Student: Which surface of the target, a pectinesterase from Pseudomonadota, does this 64-residue minibinder cover?

The target sequence is: MNPYRRKFLVHGSASITLLALGACTNAPTQPKTGPDALVDPRFTGKAGSPVAGIPTFKSIQEAIDAAPVFASAWQILLRKGRYVEKLNITKSGLQLIGEDRDQTLISFDAYAGQVKPTGGFWGTDGSATLTIRTSDVTLENLTVENNFDYLANAARDRNSPDFIRGSQALAIYLGGQADRCSFRNVKLLGYQDTLCPFVGRAYFERCVIAGNVDFIFGGGQAWFEDCELISRPAGHVTTKVGYVTAPSTHTSKKYGFVFNRCKLSREPGVPDATVALGRPWHPNGAADAIGQSVFLDCWMDAHITTAGWDSMSSTTKLGERVTYTPEDSRFFEYKSAGPGATVSPKRRQLTEAQRSDYTREKVLDGWRPA

The starting binder is: MDLDGLTAKEALEKLRKISPDAELSFNLFGLPKLTARSPKGKKITYYSQSPDDDDLEYSAEEED

Modelled complex:
């Protein structure tokens, strides 16, 4: 019930022994480096029983629960398969590594308006298939999906009792004390609100991220390297299909979301000029949530609107609507290419001198992802 | 009660006509939450479910 009552025990921090990486395969005396845990959906043994000397589990959550509370690098290898799990990581230093990006799938279908088993709605953050609330977590070579059927719901009559309200359905939420989280060759799949780097620093390399409305949103600092951002259809909606980003970056932070050499593409059924690069999210109407999205050397297809950016309303603490504009936000591009790369006064361009301030080192405040 | 399309301030004013002690609060993401009591005295909570510019949608949960 209360995960924060766990003892802080550090067992076998011998994960430090992972320092013993040797030369190529021709050296028979090279130190063995292998995973600290193995997850296989076909495993039928007692949880933690070894397979070839490695503690083995049927579920990912069991392997997470068996990990030490604090680790410098605790490697959990996921065999190919479909894992229907809603995961929570509060232990630092965990590394989840799939056998194959496309065939190692973590999937769940919670949505914001859904009632929890314990009562009350999940809410936006609670809908995440994978929640990370700690530091130094790494994901590699796997897919995380929220497979809530957004399109089936969009096809429902809004007056039907079957129509679902609160269709935010996250694949990943980075909240709480999240910081220094890395994602390499990871696929993130959803519709509305797929990826929420809400706090802290995150690094995405060679990732595929798919969604429609605000599918990358939050107040954190994130560097995206060589990623593909895929816009998905929103059902019968034909004029404002989606928004790639909705940053809420606080004014005390120089950086928000920075996309370097990314590709903005679309699934079939997304019309030309129907998706904005971003809109400014101001939770509680907070004037000091001046969001930043910056696209550097990105290629973009014709689904990106000519104006590039859109306004966004929020509700103040007095319950009133206020609208924030891209002109008052930190939205920039540099050398955008492709059919969606329209030249417009609304699409502010960095100078070369300004572009030099948007480096991975500066955005990540000196953190070097492992 | 149908609160769709109303700002949170308008929704609160509407609820207060039948539940004078209705209250407005907010979640971590800045979405409105309104609490009121039905004529039978049961607590009803209305949650805003959409941050969209033009659509203000509410979901209701009734409890004792």
């Amino acid at each position: 019930m209360n995960p924060y009552r766990r003892k802080f025990l550090v067992h076998g921090s011998a994960s430090i022994t992972l320092l013993a990486l040797g030369a190529c395969t021709n050296a028979p005396t090279q130190p063995k480096t292998g995973p600290d845990a193995l997850v296989d959906p076909r495993f039928t043994g007692k949880a933690g029983s070894p397979v070839a000397g490695i503690p083995t589990f049927k579920s990912i959550q069991e392997a997470i629960d068996a990990a030490p509370v604090f680790a410098s690098a605790w490697q959990i290898l996921l065999r190919k398969g479909r894992y229907v799990e809603k995961l929570n990581i509060t232990k630092s230093g965990l590394q989840l590594i799939g056998e194959d990006r496309d065939q190692t799938l973590i999937s769940f279908d919670a949505y914001a308006g859904q009632v929890k088993p314990t009562g009350g709605f999940w809410g936006t953050d609670g809908s995440a298939t994978l929640t990370i609330r700690t530091s130094d977590v790494t994901l590699e070579n796997l897919t995380v999906e929220n497979n809530f059927d957004y399109l089936a719901n969009a096809a429902r009559d809004r007056n039907s009792p079957d129509f679902i309200r609160g269709s935010q359905a996250l694949a990943i939420y980075l909240g709480g004390q999240a910081d220094r989280c890395s994602f390499r060759n990871v696929k993130l799949l959803g519709y509305q609100d797929t990826l929420c780097p809400f706090v802290g620093r995150a690094y995405f390399e060679r990732c595929v991220i798919a969604g429609n409305v605000d599918f990358i949103f939050g107040g954190g600092q994130a560097w995206f390297e060589d990623c593909e951002l895929i816009s998905r259809p929103a059902g019968h909606v034909t004029t404002k299909v989606g928004y790639v980003t909705a940053p809420s970056t606080h004014t005390s932070k120089k950086y928000g979301f920075v996309f370097n050499r990314c590709k903005l593409s679309r699934e079939p059924g997304v019309p030309d000029a129907t998706v904005a690069l971003g809109r400014p999210w101001h939770p509680n109407g907070a004037a000091d949530a001046i969001g930043q999205s910056v696209f550097l050397d990105c290629w973009m297809d014709a689904h990106i609107t000519t104006a590039g950016w859109d306004s966004m309303s929020s509700t103040t603490k007095l319950g009133e609507r206020v609208t924030y504009t891209p002109e008052d936000s930190r939205f920039f591009e540099y050398k955008s290419a492709g059919p969606g790369a329209t030249v417009s006064p609304k699409r502010r361009q960095l100078t070369e001198a300004q572009r030099s301030d948007y480096t991975r080192e500066k955005v990540l405040d000196g953190w070097r992802p492992a | 009660m149908d609160l769709d399309g109303l700002t949170a301030k308008e929704a609160l004013e509407k609820l207060r006509k039948i539940s004078p002690d209705a209250e407005l609060s907010f979640n971590l993401f800045g979405l409105p939450k309104l609490t009121a009591r039905s004529p039978k005295g049961k607590k009803i909570t209305y949650y805003s479910q959409s941050p969209d510019d033009d659509d203000l949608e509410y979901s209701a949960e009734e409890e004792d």

Tutor: It covers an aromatic patch that includes the target's Tyr173, Phe198, Phe217 and Trp281, where binder Phe29 sits. It also reaches target loops carrying Phe121 and Arg165, and the stretch from Met312 to Arg321. All structures and outcomes here are computed predictions, with no experiment to confirm them. Each trial is compared with the baseline, the best design so far.

Student: What does Phe26 to Asp do in the binder's first strand?

Tutor: The modelled interaction gets weaker. Phe26 lies against target Thr315, Thr316 and Lys317, whereas the Asp variant cannot be placed reliably. A small, charged side chain probably cannot replace the ring's broad surface.

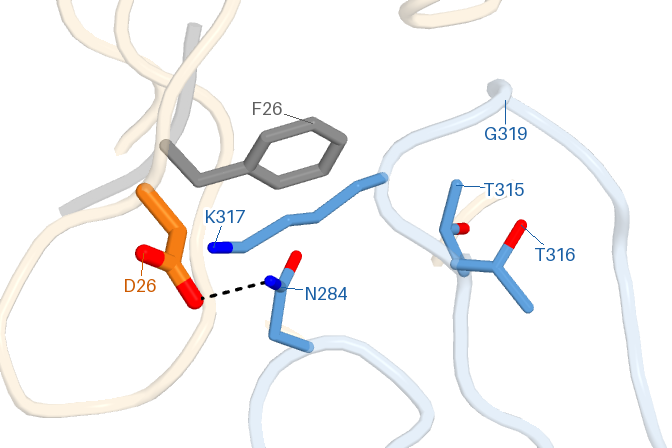
Phe26 to Asp near target Thr315, Thr316 and Lys317, with the old side chain gray, the new one orange and target residues blue. The close-ups each come from a single predicted structure, whose polar contacts are dashed; only those that persist from model to model count as bonds in the text.

Student: And Pro32 to Leu, in the second strand?

Tutor: This weakens the modelled interaction. Pro32 rests against target Thr315, and with Leu the binder's position becomes uncertain. Proline restricts the backbone, so it may help shape this region.

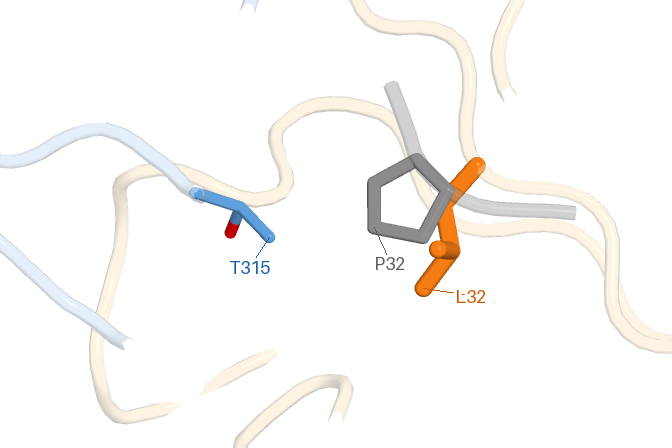
Pro32 to Leu beside target Thr315, with the variant laid onto the baseline's pose.

Student: What about Gly30 to Leu in the same strand?

Tutor: The modelled interaction weakens. Gly30 only grazes target Pro283, Asn284 and Thr315, and the variant has no dependable placement. There may be too little room for Leu, or the backbone may need glycine's flexibility.

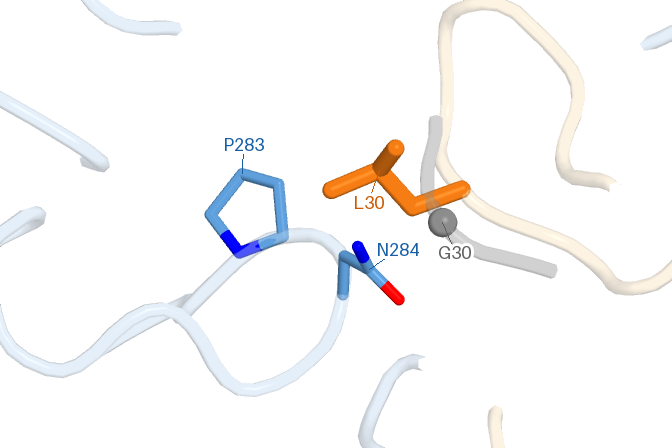
Gly30 to Leu near target Pro283 and Asn284.

Student: How does Lys9 to Asn fare in the first helix?

Tutor: It gives a weaker modelled interaction. Lys9 forms a salt bridge with target Glu320 and a backbone hydrogen bond with Gly319. Asn is shorter and neutral, so losing the charge pair is a plausible cause, though the variant's contacts are too uncertain to read.

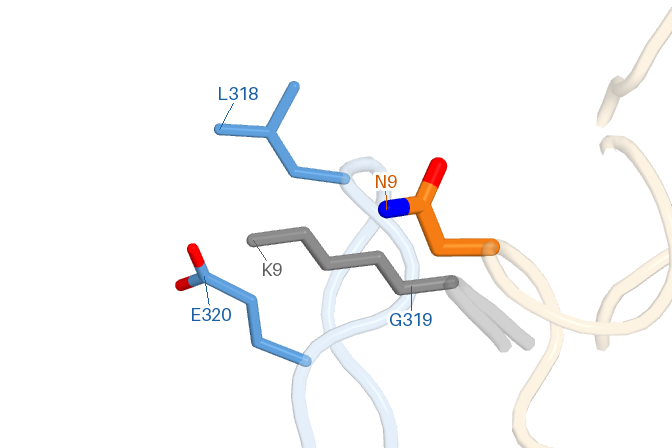
Lys9 to Asn beside target Leu318, Gly319 and Glu320.

Student: What follows from the loop mutation Gln49 to Asp?

Tutor: The modelled interaction comes out weaker. Gln49 lies along target Arg165 and Gly166, and its backbone hydrogen-bonds to Gln168. An acid near arginine might look attractive, but no reliable arrangement emerges for this variant.

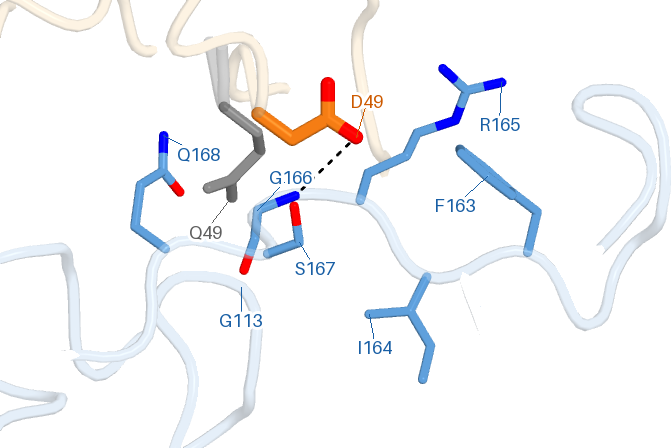
Gln49 to Asp near target Arg165, Gly166 and Gln168.

Student: And Leu56 to Phe, further along that loop?

Tutor: The modelled interaction stays about the same, so Leu remains. It leans on target Arg321, while Phe only brushes Thr315. That arginine loses contacts with binder Thr7 and Asp52 but gains a salt bridge with binder Asp54, and these changes may offset each other.

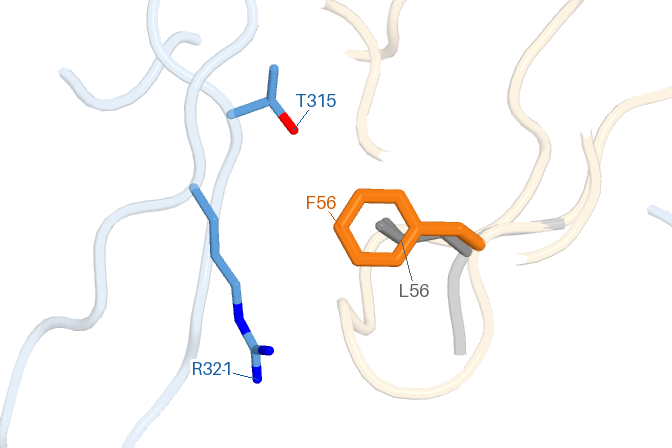
Leu56 to Phe with target Thr315 and Arg321.

Student: What happens with Tyr58 to Asn, also in the loop?

Tutor: A weaker modelled interaction results. Tyr58 makes only glancing contact with target Arg165, yet the variant cannot be positioned with confidence. The contacts do not explain this; perhaps the ring supports the binder's own fold.

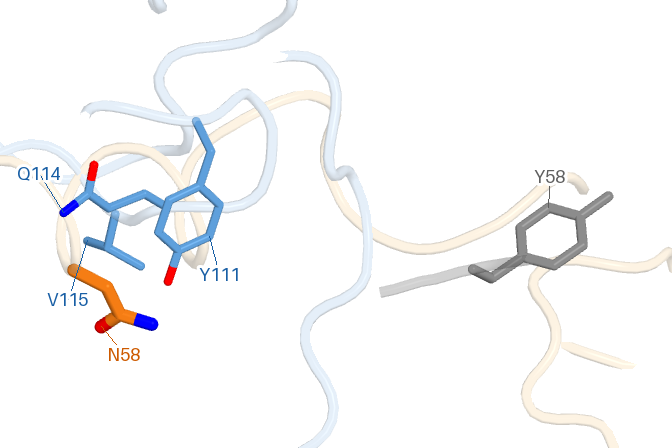
Tyr58 to Asn, laid onto the baseline's pose, with target Tyr111, Gln114 and Val115.

Student: How about Asp53 to Leu in that loop?

Tutor: The modelled interaction gets weaker. Asp53 touches target Ser313 and hydrogen-bonds to its backbone, while the Leu variant's placement is unresolved. This trial alone cannot separate lost polarity from added bulk.

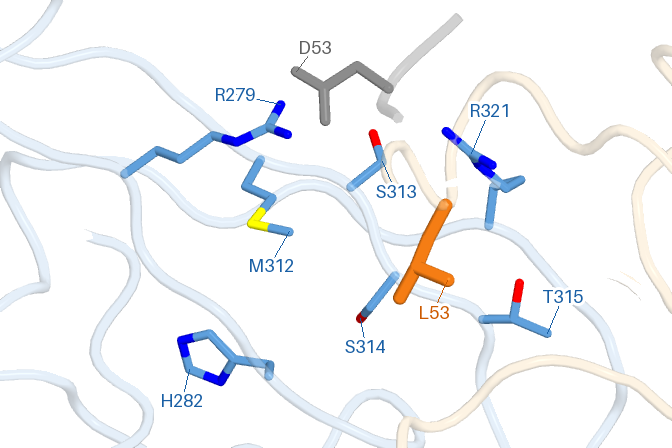
Asp53 to Leu, laid onto the baseline's pose, near target Ser313, Thr315 and Arg321.

Student: What does Ser59 to Leu do in the fourth strand?

Tutor: The modelled interaction gets much stronger, and this becomes the baseline. Ser59 contacts target Phe121, whereas Leu also reaches Gly113 and Arg165, although binder Gln49 loses its contact with that arginine. The larger nonpolar side chain probably fills space between the aromatic ring and the arginine's hydrocarbon stem.

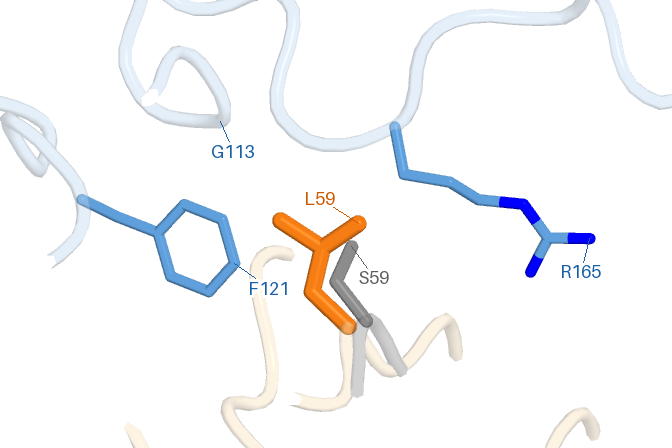
Ser59 to Leu among target Gly113, Phe121 and Arg165.

Student: And Glu57 to His, in the loop before that strand?

Tutor: That makes the modelled interaction weaker. Glu57 forms a salt bridge with target Arg158 and touches Arg165. His keeps the Arg165 contact and adds a hydrogen bond there, but loses the salt bridge. A negative charge seems better suited to these two arginines.

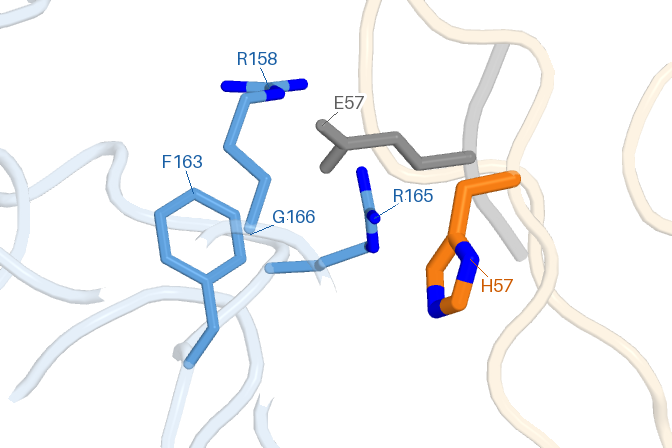
Glu57 to His near target Arg158 and Arg165.

Student: Back in the first strand, what about Phe26 to Gln?

Tutor: The modelled interaction becomes much weaker. Gln touches target Asn284 and Lys317 and hydrogen-bonds to the Thr316 backbone, but the ring's packing against Thr315 and Thr316 is gone. Binder Lys9 also loses its packing against target Glu320. Together with the Asp result, this suggests that polar groups substitute poorly for a broad nonpolar face here.

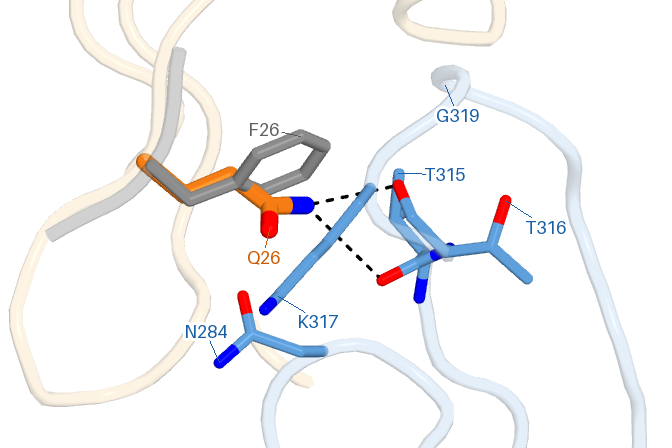
Phe26 to Gln beside target Asn284, Thr316 and Lys317.

Student: How does Gln49 to Asp fare with Leu59 in place?

Tutor: Here too the modelled interaction weakens. Asp keeps the backbone hydrogen bond to target Gln168, lies against that residue and bonds to Thr124, but leaves Gly166. Binder Glu57 meanwhile trades packing for a salt bridge with target Arg165. These contacts offer no clear reason for the decline.

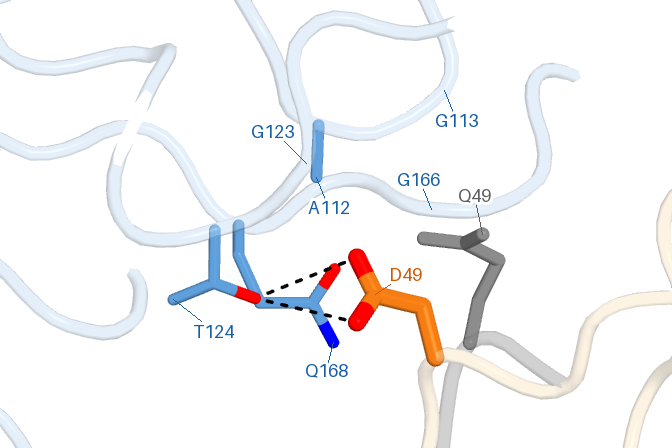
Gln49 to Asp with target Thr124, Gly166 and Gln168.

Student: What about Pro51 to Lys in the same loop?

Tutor: A much stronger modelled interaction makes this the new baseline. Pro51 only skims target Ser313 and Ser314 in the preceding baseline. Lys forms salt bridges with target Asp193 and Asp214 and runs alongside Phe217, Trp281 and Met312. Lysine plausibly suits this site because its hydrocarbon chain can pass nonpolar residues and deliver a positive charge to the acids. Binder Gln49 also shifts from target Gly166 to Ala112, Gly123 and Thr124, while binder Pro32 loses contact with target Thr315.

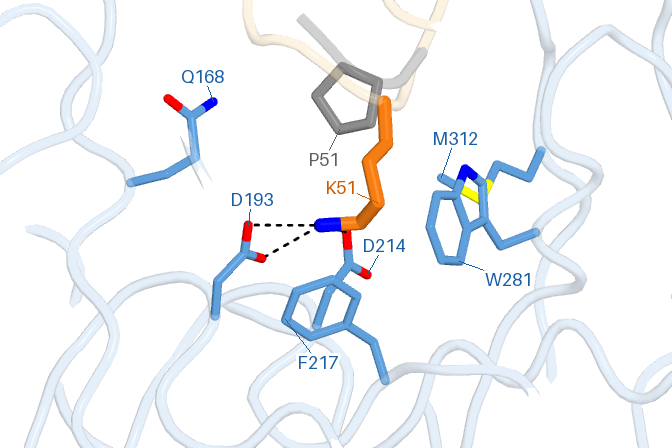
Pro51 to Lys among target Asp193, Asp214, Phe217, Trp281 and Met312.

Student: And Leu24 to Ala, in the first strand?

Tutor: The modelled interaction gets far weaker. Leu24 only lightly meets target Lys317, Leu318 and Gly319, and Ala makes no consistent contact. Binder Lys51 loses target Met312, while binder Thr7 gains target Thr315. Such small changes hardly explain so large an effect, so Leu24 may be bracing the binder itself.

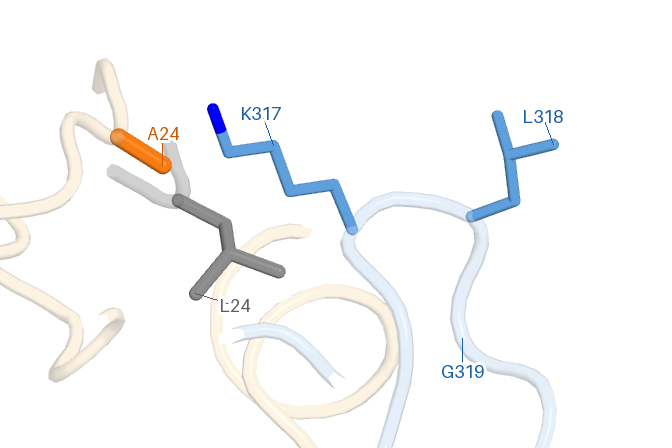
Leu24 to Ala near target Lys317, Leu318 and Gly319.

Student: What does the loop mutation Lys51 to Trp do?

Tutor: It weakens the modelled interaction. Trp still contacts target Trp281 and Met312, and its backbone bonds to Arg321, but the salt bridges to Asp193 and Asp214 disappear. Binder Gln49 also slips back to target Gly166. Since both Pro and Trp trail Lys, charge and reach appear to matter more than nonpolar bulk.

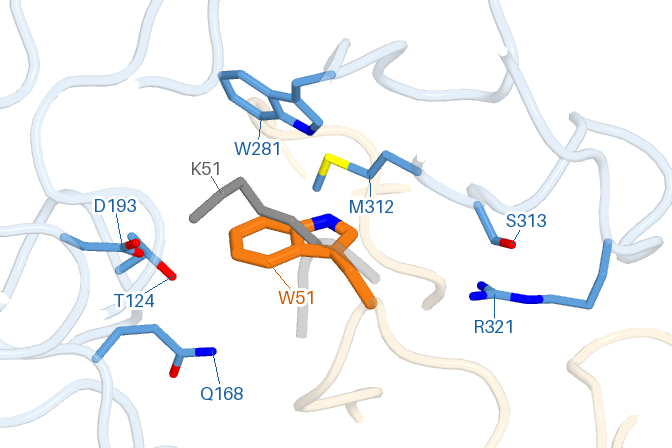
Lys51 to Trp with target Asp193, Trp281, Met312 and Arg321.

Student: How about Lys9 to Ile in the helix?

Tutor: The modelled interaction is weaker. Ile still touches target Gly319 but loses the backbone hydrogen bond there and the salt bridge to Glu320. Several contacts shift elsewhere too. Neither Asn nor Ile matches Lys, which suggests that its long, positive side chain is useful here.

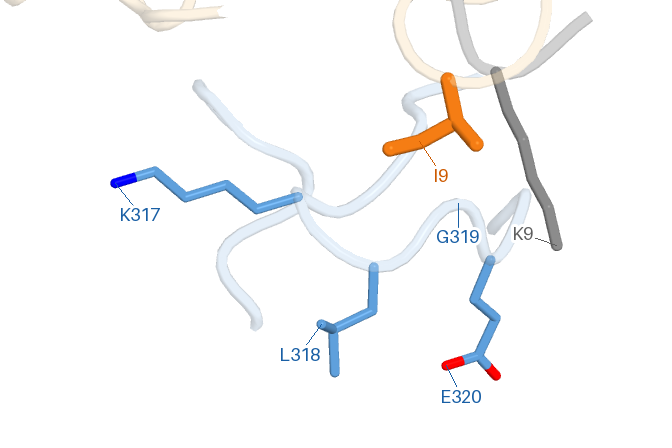
Lys9 to Ile beside target Gly319 and Glu320.

Student: And Asp53 to Ala in the loop?

Tutor: The modelled interaction gets stronger, and Ala is kept. In the baseline, Asp53 has a hydrogen bond to target Thr315 and a salt bridge with Arg321. Ala gives these up but retains the backbone hydrogen bonds to target Ser313 and Arg321, and still nestles against Ser313 and Ser314. The contacts alone do not explain the gain. Given the Leu result on an earlier baseline, small size may matter more here than charge.

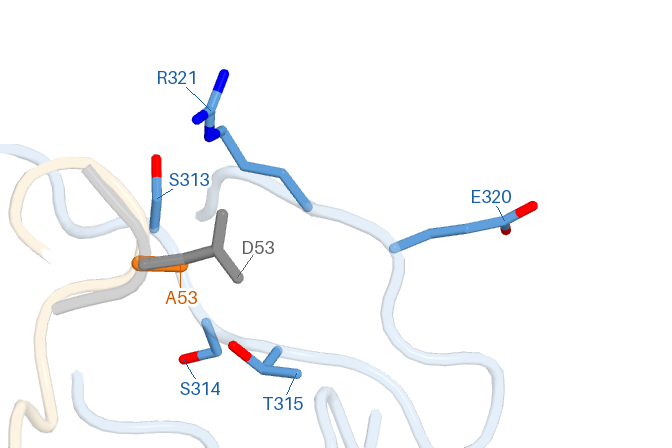
Asp53 to Ala near target Ser313, Ser314, Thr315 and Arg321.

Student: Which design comes out best overall?

Tutor: The one combining Ser59 to Leu, Pro51 to Lys and Asp53 to Ala. Its modelled interaction is much stronger than the starting design's, and its interface is predicted with confidence.

Its sequence is: MDLDGLTAKEALEKLRKISPDAELSFNLFGLPKLTARSPKGKKITYYSQSKDADDLEYLAEEED

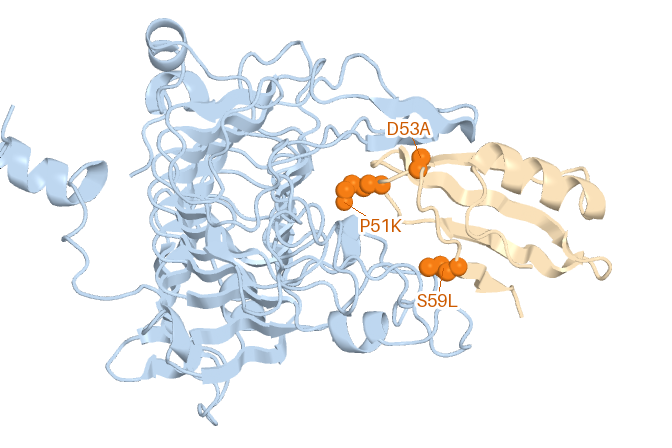
The whole final complex, with the target pale blue, the binder pale orange and the mutated side chains Lys51, Ala53 and Leu59 as orange spheres.

Student: So what does this target want from a binder?

Tutor: The predictions favor a long, positive side chain at binder position 51 to reach target Asp193 and Asp214, a nonpolar one at 59 against target Phe121, and a small one at 53, where the backbone makes the hydrogen bonds. They also favor keeping Phe26 against target Thr315 to Lys317, Lys9 paired with target Glu320, and Glu57 paired with target Arg158. Binder Phe29 occupies the aromatic patch in both the starting and final designs, though no trial tests it.

In the binder, the predictions argue against polar replacements at 26, Asp at 49, Trp at 51, and Leu at 30, 32 or 53. They also discourage shrinking Leu24 or Tyr58, which seem to matter despite having little contact with the target.